Side-chain changes in a minibinder against a cyclophilin-like protein

The target is a cyclophilin TM1367-like domain-containing protein from the TACK group, possibly one domain of it: MKHKIHIDVESSKIILKLDDTYSPKTVNEFVEKLPFTVDLNVWGDEIYSSKSPITQPEENAKSPVELNDVAYWPTGKAICLFYGPTPIGNPGEITPASPVNVIGKVVSPDKSILSMVDGTKATFRKA

The starting binder is a 65-residue minibinder: QFRLELTEEEREEVKEKLRKRLKEELGYGEKKIERDIRRFFNFYGFIRDNEEDPEGTLRFILDNL

Every structure and binding outcome described here is computed, and none is measured.

The target site has an aromatic patch of Trp43, Tyr48 and Trp73 beside Ala97, a loop carrying Pro85, Pro87, Ile88 and Pro91, and two acidic residues, Asp45 and Asp118. The binder's first helix meets the loop, its second covers the aromatic patch and reaches the acids, and its third lies against target Ile88 and Ala97. Each round changes the parent sequence, meaning the best design so far, and is judged against it.

Round 1 makes E25I in the first helix, and computed binding stays about level. The glutamate only grazes target Pro91, while isoleucine rests against it. Binder Phe40 and Ile61 lose contact with target Pro87 and Trp43, respectively, which may offset the gain. The change is not kept.

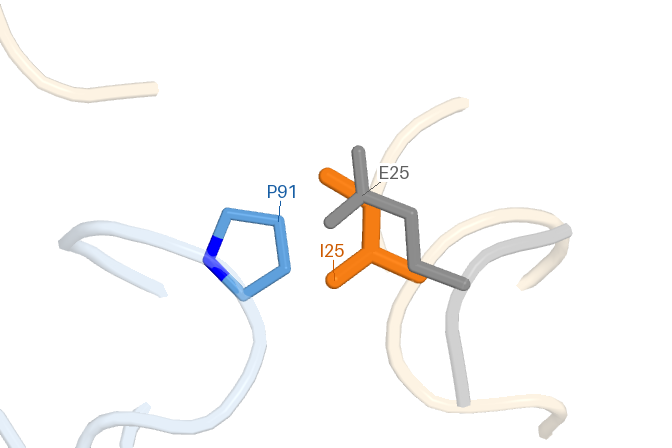
E25I beside target Pro91, with the old side chain gray, the new one orange and the target's residues blue. These views use one predicted model apiece and draw its polar contacts as dashes; the text counts only contacts that most of the models share.

Round 2 tries F60L, and computed binding drops sharply. In the parent sequence, this third-helix ring lies against target Ile88, Thr95 and Ala97. With leucine, the binder cannot be placed reliably, suggesting that this surface needs a broad ring and that hydrophobicity alone is insufficient. Phe60 stays.

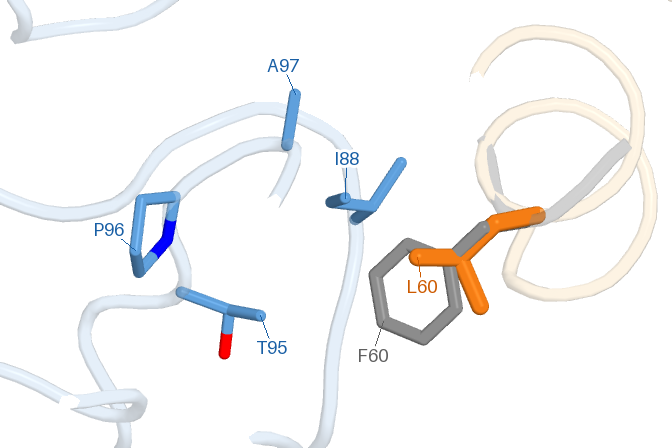
F60L with target Ile88, Thr95, Pro96 and Ala97.

Round 3 combines L26W and I61F, giving a poorer predicted binder. Tryptophan firms up a marginal contact with target Pro85, but binder Phe61 keeps target Trp43 and Ile88 while losing Ala97. Binder Phe40 also leaves target Pro87. The added bulk may disturb the fit, though neither change can be blamed alone, and both are dropped.

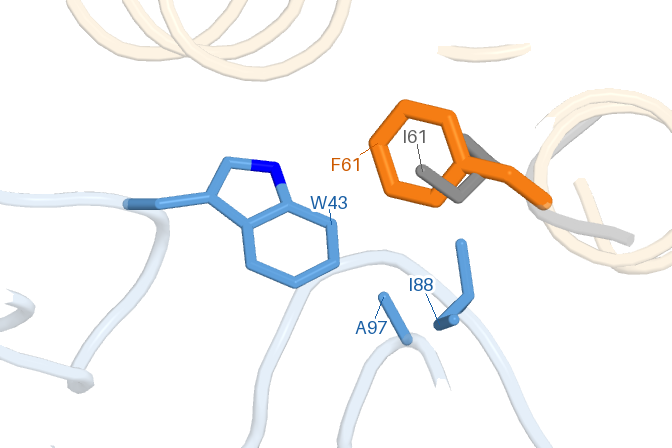
I61F with target Trp43, Ile88 and Ala97.

Round 4 pairs K32Y with F43E and badly underperforms in silico. In the parent sequence, Lys32 forms a salt bridge with target Asp45, and Phe43 nestles among target Trp43, Tyr48, Trp73 and Ala97. The variant has no dependable bound arrangement and is discarded. Burying a carboxylate among aromatic rings is a likely cost, although the pairing prevents a firm assignment.

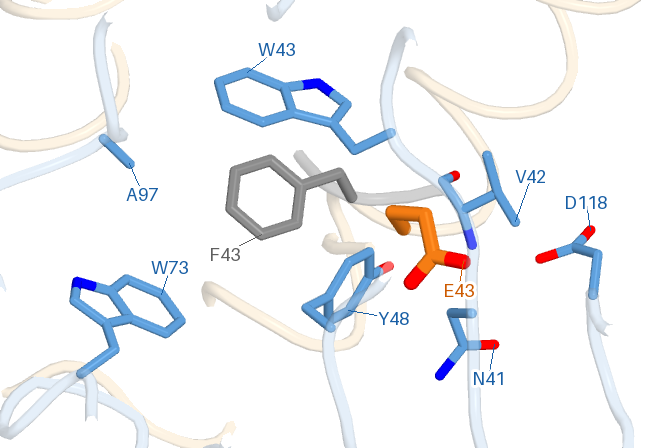
F43E laid onto the parent's pose, near target Trp43, Tyr48, Trp73 and Ala97.

Round 5 introduces L22F, and computed binding goes up. The first-helix leucine has no consistent target contact, whereas phenylalanine reaches target Pro87. Aromatic faces sit well against proline rings, which plausibly explains the gain. Binder Arg21 also adds a hydrogen bond to the backbone of target Thr86. L22F enters the parent sequence.

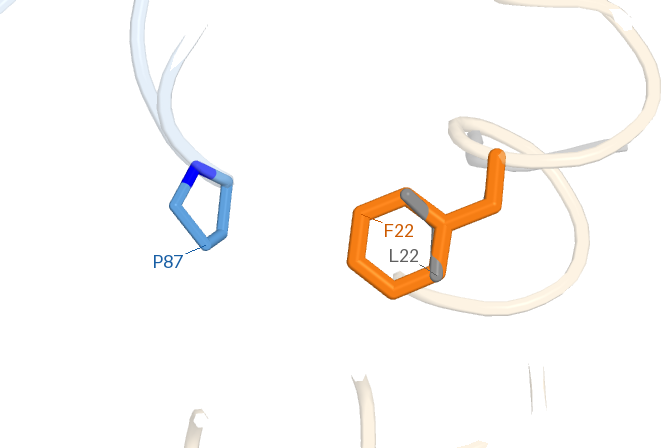
L22F beside target Pro87.

Round 6 makes F43W and I47L, and the variant is predicted to bind far more weakly. Binder Trp43 keeps target Trp43 and Tyr48 but loses Trp73 and Ala97, and binder Leu47 only brushes target Trp73, where isoleucine sat firmly. New polar links to target Asp118 and Leu114 do not rescue it. The larger ring may fit the aromatic patch poorly, but it is not tested alone. Neither change is kept.

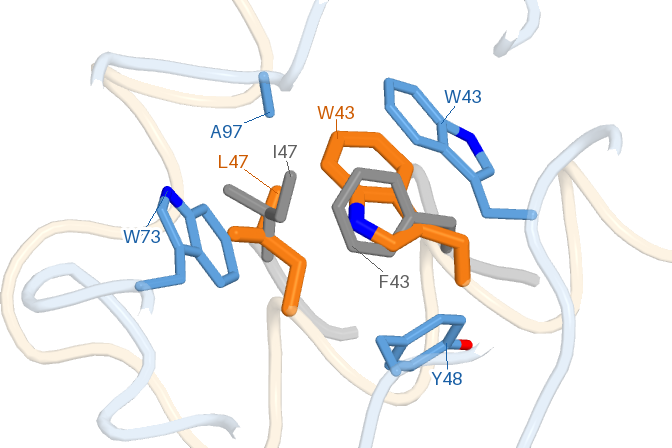
F43W and I47L with target Trp43, Tyr48, Trp73 and Ala97.

With R39P and I47Y in round 7, computed binding falls steeply. Binder Arg39 had touched target Val42 and paired with Asp118, and binder Ile47 had met target Trp73. The variant finds no convincing placement and is set aside. Proline may distort the second helix, tyrosine may crowd the interface, or both.

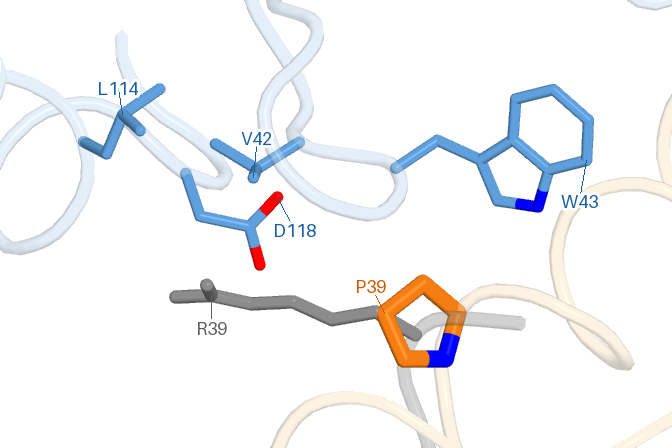
R39P laid onto the parent's pose, near target Val42, Trp43, Leu114 and Asp118.

Round 8 tests L26F, which performs about like the parent sequence in silico. The ring retains target Pro85 and adds Asp45, while binder Glu25 settles against target Pro91. Binder Lys32 loses its salt bridge and Arg21 its bond to target Thr86, so gains and losses may cancel. Leu26 is retained.

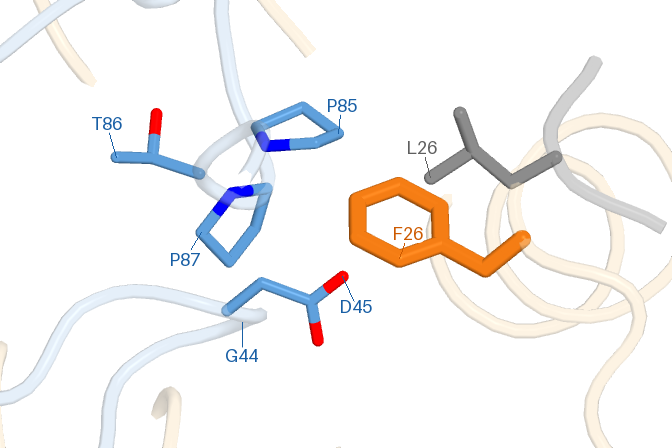
L26F with target Gly44, Asp45, Pro85, Thr86 and Pro87.

Round 9 brings K32N and D36E, and computed binding goes down. Asparagine gives up the salt bridge to target Asp45. Binder Asp36 had sat near that same acid, and its replacement hydrogen-bonds to the backbone of target Gly44. Removing a positive charge between acids may be costly, though round 8 lost the bridge itself without a net penalty. Both changes are dropped.

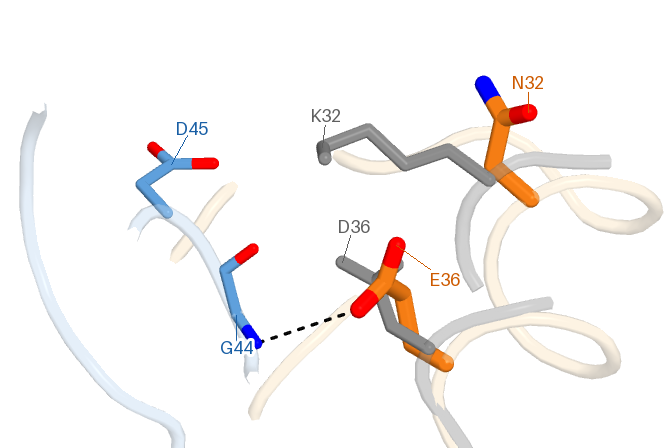
K32N and D36E near target Gly44 and Asp45.

Round 10 joins F40L and I47G, yielding a much poorer predicted binder. Binder Phe40 had covered target Trp43 and Pro87, and Ile47 target Trp73, but no trustworthy complex now emerges. Both changes remove nonpolar surface, and glycine also tends to loosen helices, so either could contribute. The parent sequence stands.

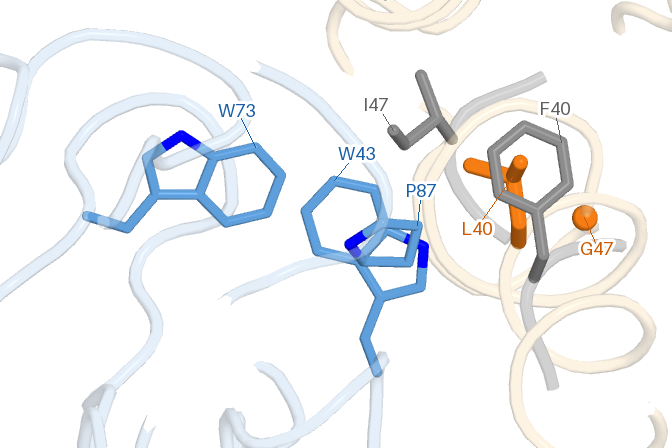
F40L and I47G laid onto the parent's pose, near target Trp43, Trp73 and Pro87.

Round 11 combines L26F and E51L, and computed binding rises sharply. Binder Phe26 touches target Pro85, as leucine did. In the binder's loop, Glu51 met only target Thr75, while Leu51 also reaches Trp73. Binder Glu25 gains target Pro91, and Arg21 loses its bonds to target Thr86 and Ile88. Since L26F alone was neutral on this parent, E51L appears decisive, by itself or with Phe26. A nonpolar residue probably suits the aromatic patch's edge better than an acid. Both changes are carried forward.

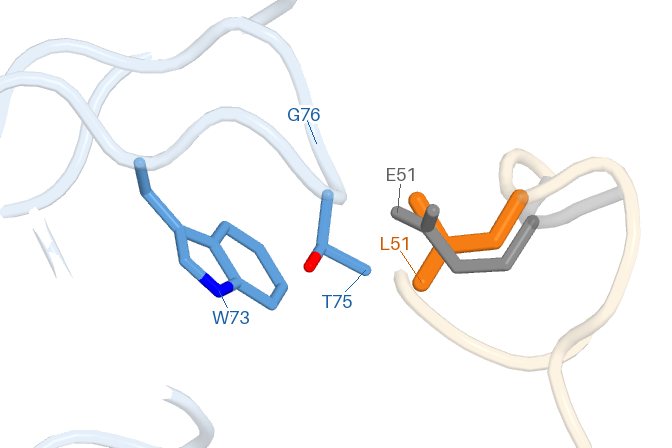
E51L with target Trp73, Thr75 and Gly76.

Round 12 makes R39S and I47V, which together outperform the parent sequence in silico. Serine trades arginine's contacts with target Val42 and Asp118 for contact with Trp43 and a hydrogen bond to the Gly44 backbone. Valine scarcely reaches target Trp73, but binder Thr57 now does. Binder Phe26 and Asp36 gain target Pro91 and Gly44, respectively, while binder Arg21 loses its packing and Tyr28 its bond to target Asp45. Smaller side chains may let the binder settle differently, though their effects cannot be separated here. Both are kept.

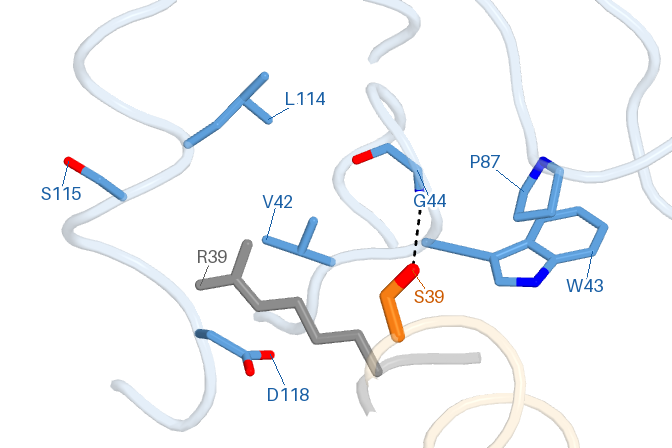
R39S near target Val42, Trp43, Gly44 and Asp118.

In round 13, D36E with F40Q is predicted to bind more weakly. Like the aspartate, binder Glu36 touches target Gly44 and sits near the like charge of Asp45. Binder Gln40 exchanges ring contact with target Pro87 for a hydrogen bond to Trp43, and binder Ile61 loses target Trp43 and Ile88. Lost nonpolar contact is a plausible cause, but neither change is isolated, and neither is kept.

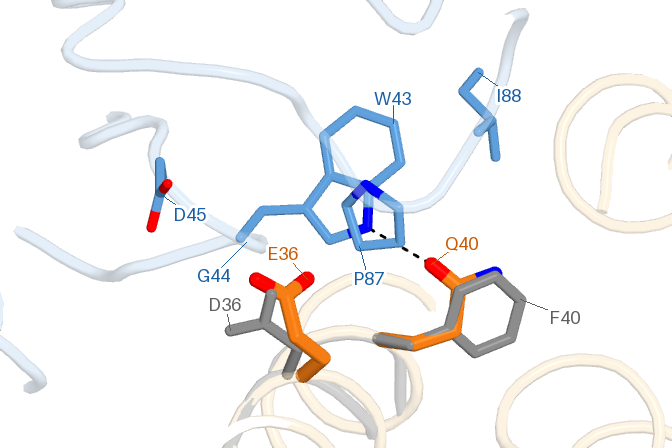
D36E and F40Q with target Trp43, Gly44, Asp45, Pro87 and Ile88.

Round 14 tries E25I and V47I, leaving computed binding essentially unchanged. Binder position 25 touches target Pro91 either way, and position 47 still only skims target Trp73. Binder Arg21 and Asn64 gain target Ile88, while contacts with target Gly44 and Gly89 are lost from binder Asp36 and Asn64. The parent sequence is retained.

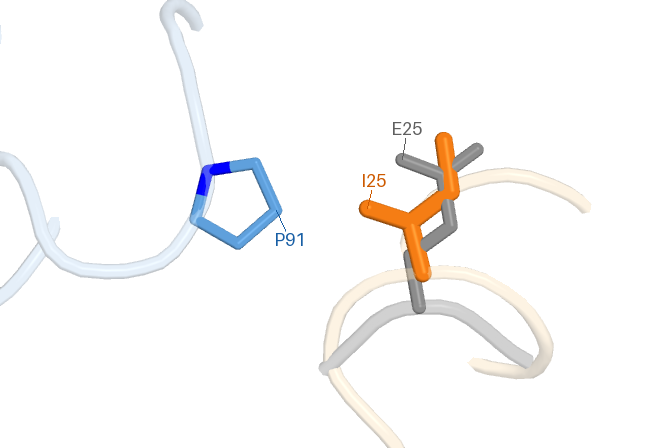
E25I beside target Pro91.

Round 15 makes F60Y, giving a comparable predicted binder. Both rings lie against target Ile88 and Ala97. Set beside F60L, this suggests that the ring matters and the hydroxyl is merely tolerated. Phe60 stays.

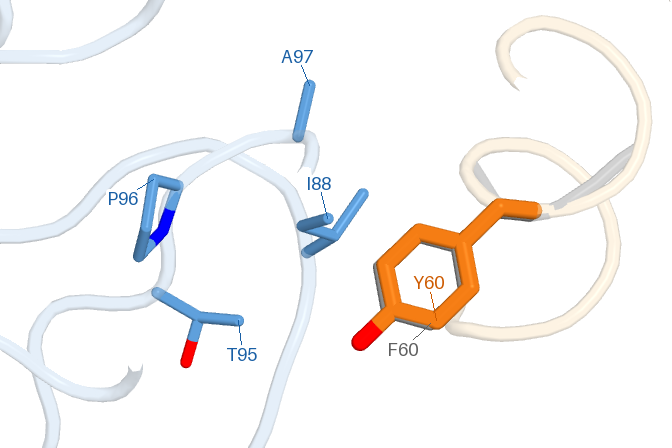
F60Y with target Ile88, Thr95, Pro96 and Ala97.

Round 16 introduces L18Y in the first helix, and the variant underperforms in silico. Tyrosine makes fuller contact with target Pro87 than leucine does, while binder Asp36 leaves target Gly44. These contacts do not clearly explain the decline. The change is dropped.

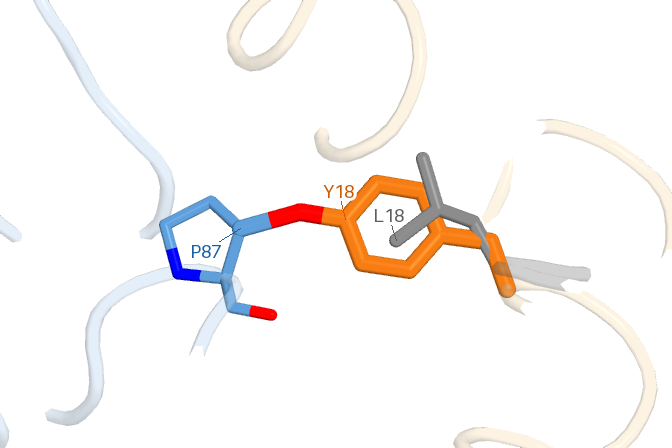
L18Y beside target Pro87.

Round 17 pairs R21A with L51A, and computed binding holds about steady. Binder Ala21 loses the hydrogen bonds to the backbone of target Pro87 and Gly89, and Ala51 keeps target Thr75 but not Trp73 or Gly76. Neighbors may compensate: binder Phe46 reaches target Trp73, and binder Glu52 gains a backbone hydrogen bond with target Thr75 and a salt bridge with Lys77. The gain in round 11 may therefore owe as much to removing glutamate as to adding leucine. Neither alanine is adopted.

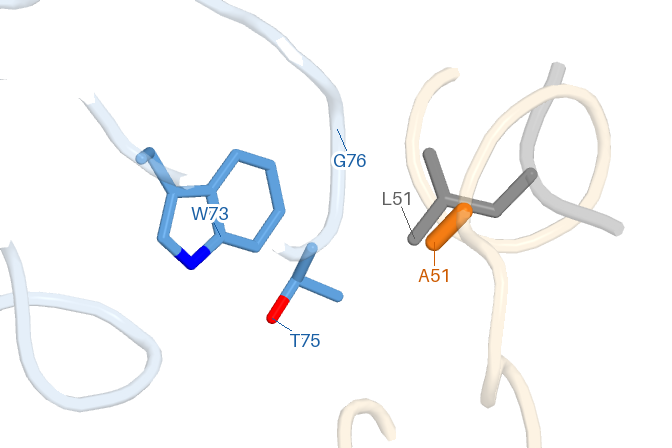
L51A with target Trp73, Thr75 and Gly76.

The best design is that of round 12, carrying L22F, L26F, R39S, I47V and E51L. It has a confidently modelled interface and is predicted to bind far more tightly than the start: QFRLELTEEEREEVKEKLRKRFKEEFGYGEKKIERDIRSFFNFYGFVRDNLEDPEGTLRFILDNL

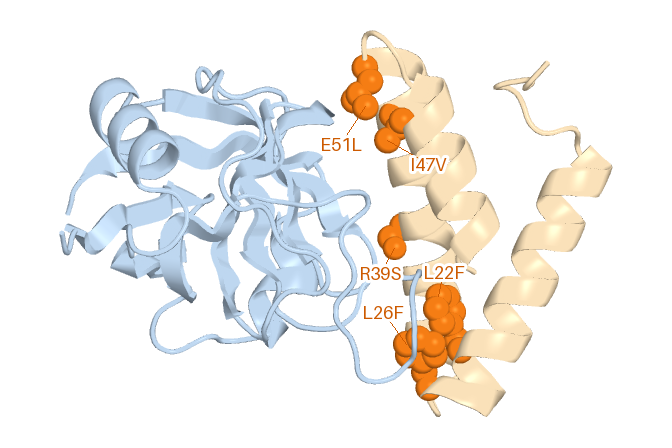
The final complex, with the target pale blue, the binder pale orange and side chains that differ from the start as orange spheres.

For this target, the predictions favor a binder built around aromatic rings: Phe43 in the target's aromatic patch, phenylalanine or tyrosine at position 60 against target Ile88 and Ala97, and Phe22 and Phe40 on target Pro87, with binder Ile61 alongside. Single changes support positions 22 and 60, while the case for 40, 43 and 61 rests on paired ones. Around this core, the predictions favor a nonpolar residue at binder position 51 and serine at 39 together with valine or isoleucine at 47, and they lean toward keeping Lys32 near target Asp45. Binder positions 21 and 25 appear tolerant. They disfavor leucine at 60 and tyrosine at 18 and, less certainly, charge or extra bulk at 43, loss of the ring at 40, and proline or glycine within the second helix.